The nanobody covered a patch of a Vibrio DUF3316 domain-containing protein where two helical stretches, bearing leucines among polar and charged side chains, lay beside a short strand and its adjoining loop. All structures and effects on binding described here were computed, so they are plausible estimates rather than measurements.

Target sequence: MKKALVILTTMSLSAGAFAAVNTAEKETTIATDAYQSQQQAYDAGFKLVDQLNQLPAEKLAQELNIFDAQIATESLKVTDAEVKVEPFAPKEGQIQYRALVDVDYQYTMRGGQS

Starting nanobody, numbered sequentially along the chain: QVQLQESGGGTVQPGGSLKLSCSAAPELISSIDRMGWFRQAPGQEREFVAGINLENGGTYYADSVKGRFTISRDNAMNAVYLQMNSVKAEDTAVYYCAAGSSLLLYEGEENYDYWGQGTQVTVSS

CDR3 made most of the initial contacts. Binder L103, L104 and L105 lay against the target's helices, S102 hydrogen-bonded to target E63, and Y106, E107, G108 and N111 met the target between A31 and D33. Each variant was compared with the parent sequence, the best design up to that point. Replacements always refer to the binder.

E55W + G100S came out behind in the prediction. The tryptophan removed CDR2's salt bridge to target K59, while G100 had made no steady contact. The variant could not be placed reliably, so what the new ring might offer remained unclear.

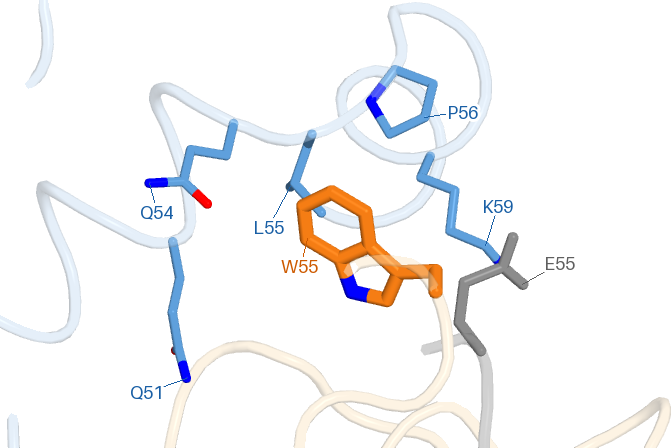
E55W near target L55, P56 and K59, with the old side chain gray, the new one orange and target residues blue. Throughout, dashed lines are the polar contacts of just the one model drawn; some don't hold up in repeat predictions, and the text doesn't count them.

For D33S + S102D + L103Y + L105F, predicted binding was much weaker, with no dependable binding geometry. Binder D33 and S102 had hydrogen-bonded to target Q62 and E63, respectively. An aspartate at 102 may have repelled E63, although two leucines at the interface were enlarged as well.

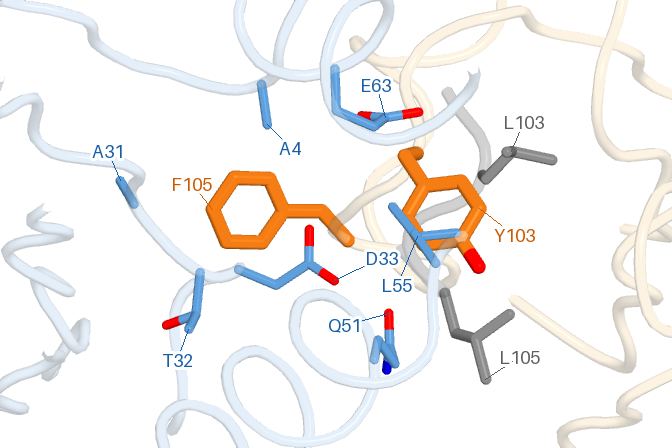
L103Y and L105F laid onto the parent's pose, with target D33, Q51, L55 and E63.

L103F + N111R was computed to be strongly unfavorable. L103 had rested on target L55 and K59, and N111 had hydrogen-bonded to target D33. Phenylalanine and arginine seemed chemically reasonable for those partners, and the uncertain model offered no explanation.

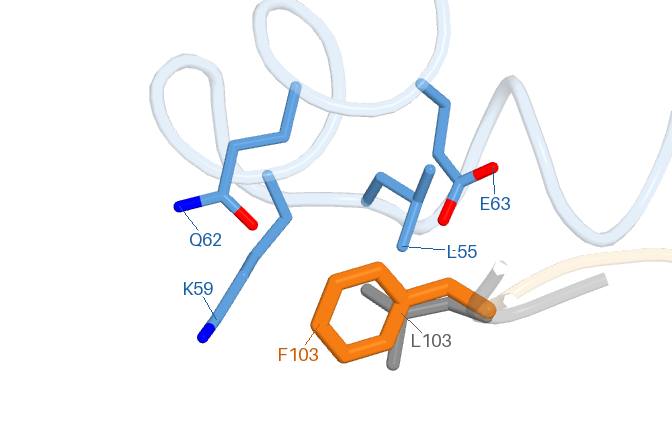
L103F beside target L55, K59, Q62 and E63.

S101M + E107Q fell behind the parent in the prediction. S101 had only grazed target Q62 and E63, and E107 had bonded to target D33 through its backbone, which glutamine shares. With the new placement unresolved, the cause was unclear.

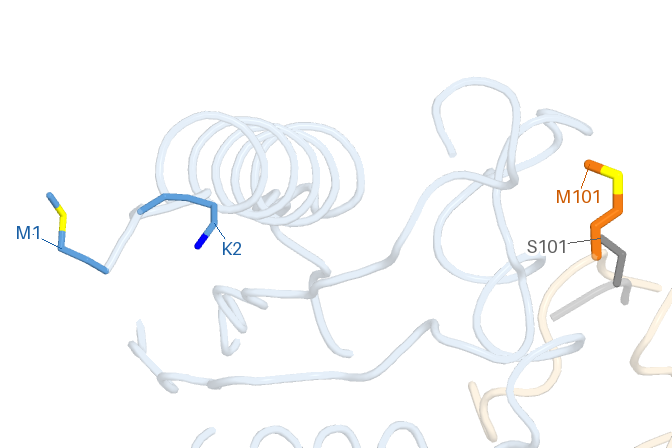
S101M near target M1 and K2.

D33Q + L103T + Y106F weakened predicted binding and gave no trustworthy arrangement. Threonine offered less nonpolar surface to target L55 and K59, and phenylalanine lacked the hydroxyl that had probably bonded to the target's A31 backbone. Altering binder D33's link to target Q62 could also have mattered.

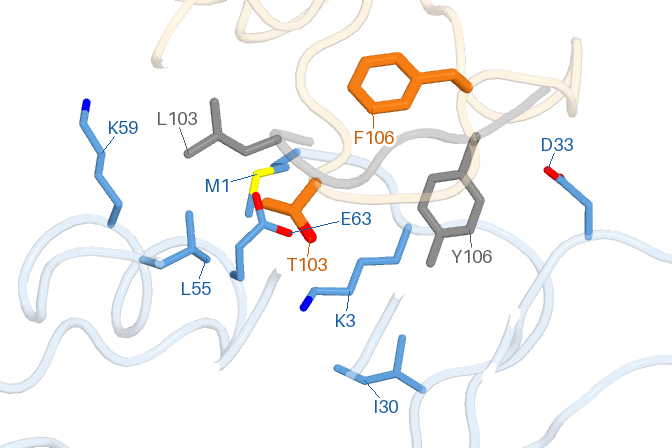
L103T and Y106F superimposed on the parent's pose, with target I30, D33, L55 and K59.

L105T + E107R came out far behind in the prediction, its position on the target uncertain. Both original residues had made backbone hydrogen bonds, to target Q51 and D33 respectively, and L105 had also leaned on Q51. The new side chains may have disturbed the loop shape behind those bonds.

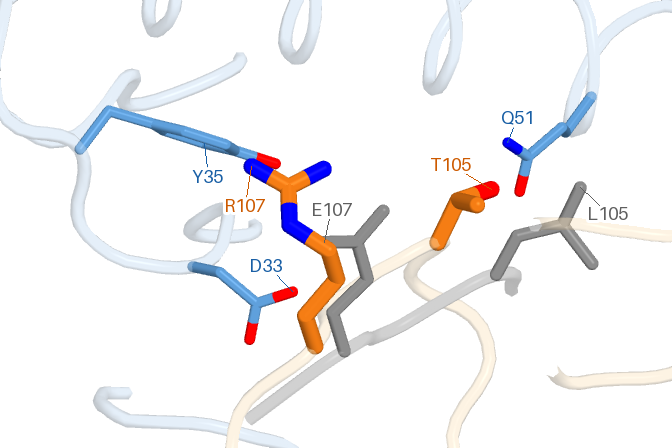
L105T and E107R on the parent's pose, near target D33, Y35 and Q51.

L28I + E55W was computed to be strongly favorable and became the parent sequence. In place of the salt bridge, binder W55 lay across target L55, P56 and K59, and L104 gained contact with target E63. A broad indole ring suits leucine, proline and the hydrocarbon stem of lysine. Position 28 had no steady contact before or after, but E55W had fared worse alongside G100S, so its companion evidently mattered.

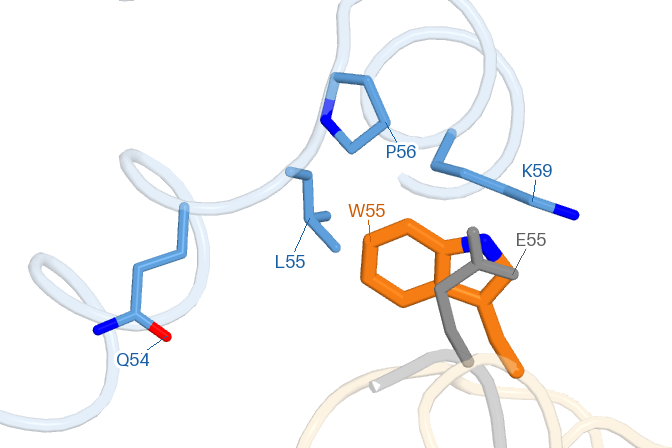
E55W with target Q54, L55, P56 and K59.

With D33R + L104F + L105F + E107D, predicted binding became much weaker and no clear docking emerged. L104 had nestled against target L48, L52 and E63, and L105 against Q51. Two rigid rings may have crowded this area, though the contacts made by binder D33 and E107 were also at stake.

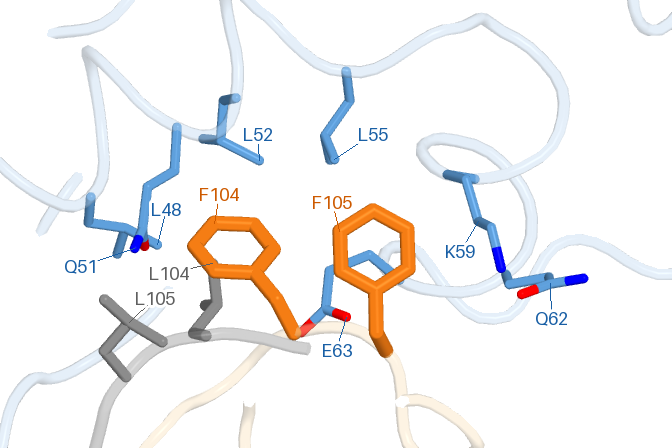
L104F and L105F among target L48, Q51, L52 and E63.

L103F + N111R, now on the parent carrying I28 and W55, came out ahead in the prediction and was kept. F103 preserved the leucine's contacts with target L55, K59 and E63 and also reached Q62. R111 turned a hydrogen bond to target D33 into a salt bridge and bonded to the backbone of A31 and T32, as its long, positive side chain is suited to do. Binder D33 lost its bond to target Q62. The pair's reversal suggested that it needed support from the earlier replacements.

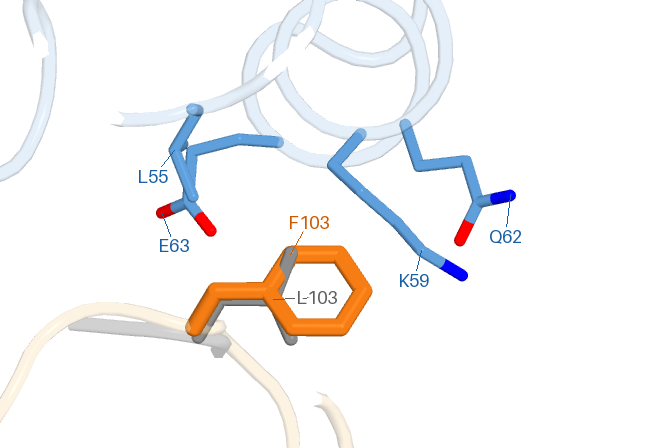
L103F against target L55, K59, Q62 and E63.

S102M + F103Y + G108T + Y114V was computed to be very unfavorable, with no settled orientation. Methionine could not reproduce serine's hydrogen bond to target E63, tyrosine added a hydroxyl near target L55 and K59, and threonine may have strained the backbone at 108. Y114 had lacked steady contacts.

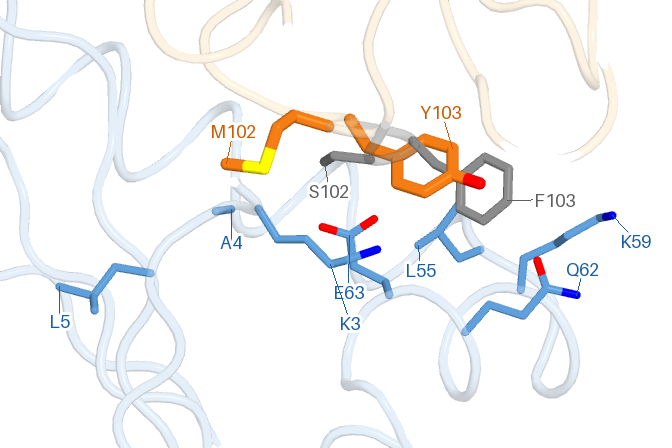
F103Y and S102M overlaid on the parent's pose, with target L55, K59, Q62 and E63.

Predicted binding was weaker for S102G + Y106F, which removed two hydroxyls. G102 only brushed target E63. F106 lost the bond to target A31 and the contact with T32, resting instead on D33 and L48. Binder Y60 reached target K47, and L104 replaced L105 in packing on Q51, but this apparently did not compensate.

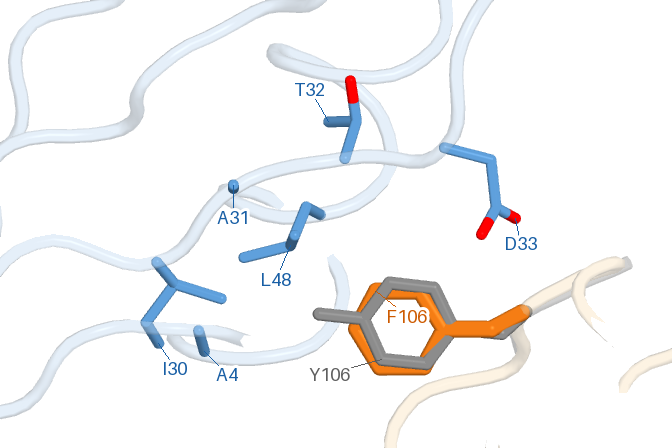
Y106F near target A31, T32, D33 and L48.

S102N + L104Y + G108N + D113Q landed far behind in the prediction and could not be positioned with confidence. Tyrosine may have been too large and polar for L104's place against target L48 and L52. The residues bonding to target E63 and D33 changed too, leaving several possible causes.

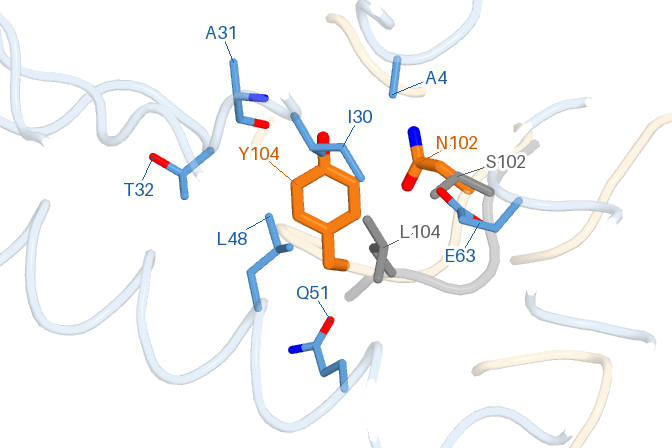
L104Y and S102N placed on the parent's pose, with target I30, L48, Q51 and E63.

L105N + D113E made predicted binding much weaker and the complex ill-defined. Since D113 had no steady target contact, the likelier cause was swapping leucine for a shorter, polar residue against target Q51, although an indirect effect of D113E remained possible.

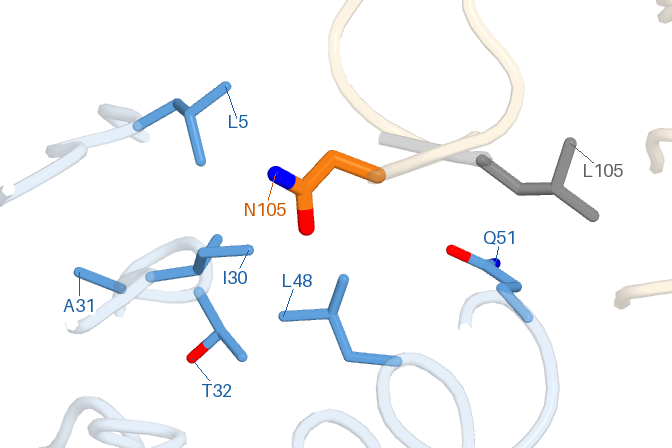
L105N near target I30, L48 and Q51.

S31R + W55H + S101R + R111N was computed to be highly unfavorable, and its placement was unreliable. Positions 31 and 101 had made no steady contacts. Histidine offered a smaller ring to target L55, P56 and K59, while asparagine gave up the salt bridge to target D33, both plausible costs.

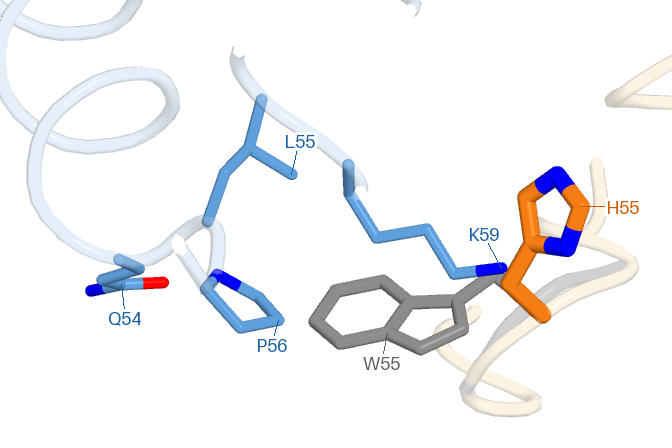
W55H laid onto the parent's pose, beside target Q54, L55, P56 and K59.

L104V + L105V + G108F + R111Q trailed far behind in the prediction, without a credible fit. The valines had less reach toward target L48, L52 and Q51. Near target D33, a flexible glycine became bulky and the arginine's charge disappeared, so both parts of the CDR3 interface may have suffered.

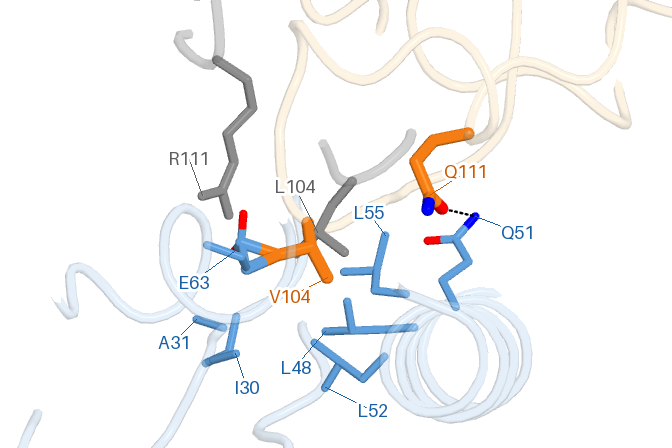
L104V and R111Q with target A31, L48, Q51 and L52.

For L104F + Y106T + Y114W, predicted binding was far weaker and the geometry uncertain. Phenylalanine again replaced the leucine against target L48 and L52, while threonine was probably too short to cover target A31 to D33 as tyrosine had.

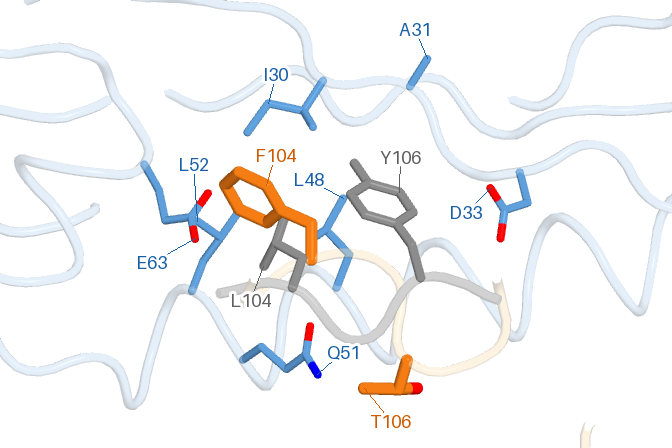
L104F and Y106T with target A31, D33, L48 and L52.

F103W + R111S was computed to be strongly unfavorable and yielded no convincing complex. Tryptophan may have outgrown the space by target L55, K59 and Q62, and serine had neither arginine's reach toward target A31 and T32 nor its charge for D33.

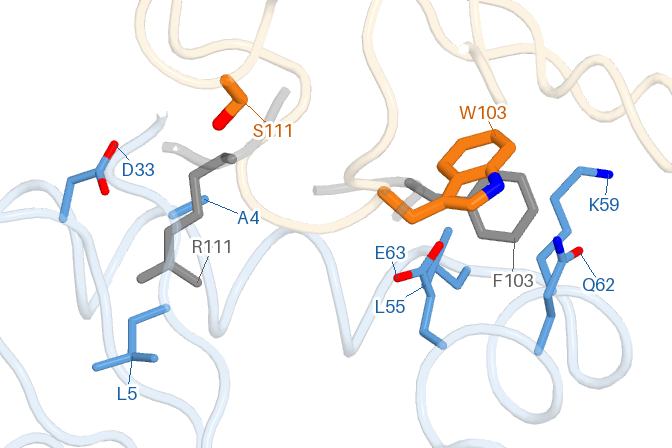
F103W and R111S near target D33, L55, K59 and Q62.

I29T + N53A + T59A came out ahead in the prediction and became the parent sequence. None of these binder positions touched the target steadily before or after, so contacts did not explain the gain. An effect on the shape of CDR1 or CDR2 was conceivable.

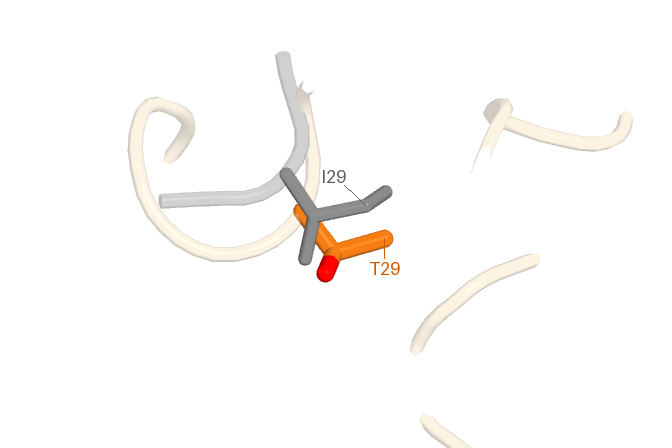
I29T, with no target residue close enough to be drawn.

D33N + R34A + G100S + S101R strengthened predicted binding and was carried forward. These positions also lacked steady contacts, but the interface shifted. Binder W55 added target Q54, and Y60 settled against K47 and Q51. Meanwhile L105 stopped packing on target Q51, and Y106 let go of A31 and T32. The benefit was presumably indirect and could not be assigned to one replacement.

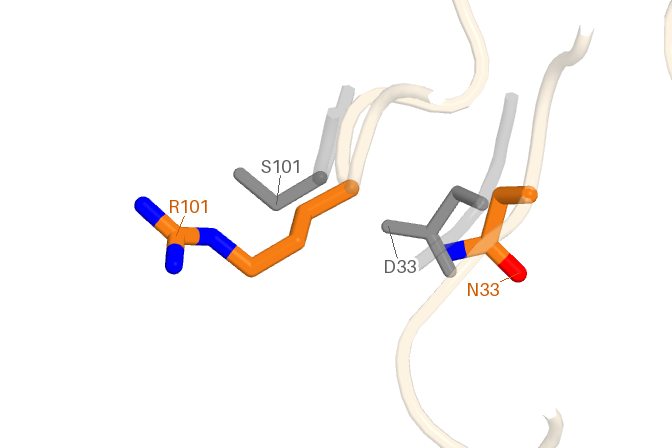
S101R and D33N, with no target residue near enough to be shown.

That variant was the best overall. It came out far ahead of the starting nanobody in the prediction, with a confidently modelled interface.

Final sequence: QVQLQESGGGTVQPGGSLKLSCSAAPEITSSINAMGWFRQAPGQEREFVAGIALWNGGAYYADSVKGRFTISRDNAMNAVYLQMNSVKAEDTAVYYCAASRSFLLYEGEERYDYWGQGTQVTVSS

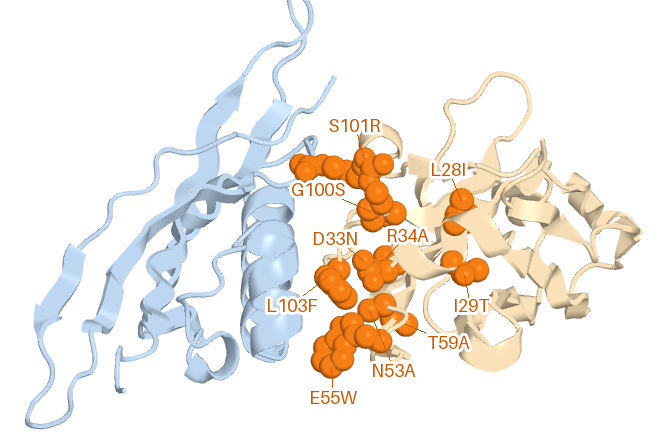
The final complex, with the target pale blue, the binder pale orange and side chains that differ from the start as orange spheres.

On this target, the predictions favored nonpolar and aromatic side chains over the helices: binder W55 across target Q54 to P56 and K59, F103 against L55, K59 and Q62, Y60 along K47 and Q51, and L104 among I30, L48, Q51, L52 and E63. Around these they favored polar anchors, namely a small hydroxyl at 102 for target E63 and an arginine at 111 for target D33 and the backbone of A31 and T32. Binder Y106 covered target D33 and L48, while the backbone of 103, 105, 107 and 108 bonded to target E63, Q51 and D33.

The predictions argued against resizing the leucines at 104 and 105, replacing S102, Y106, E107 or G108, putting tyrosine or tryptophan at 103, and giving up W55 or R111 once they were in place. Every variant combined replacements, so these preferences were not isolated effects, and the same replacements could fare differently with other companions or on another parent sequence.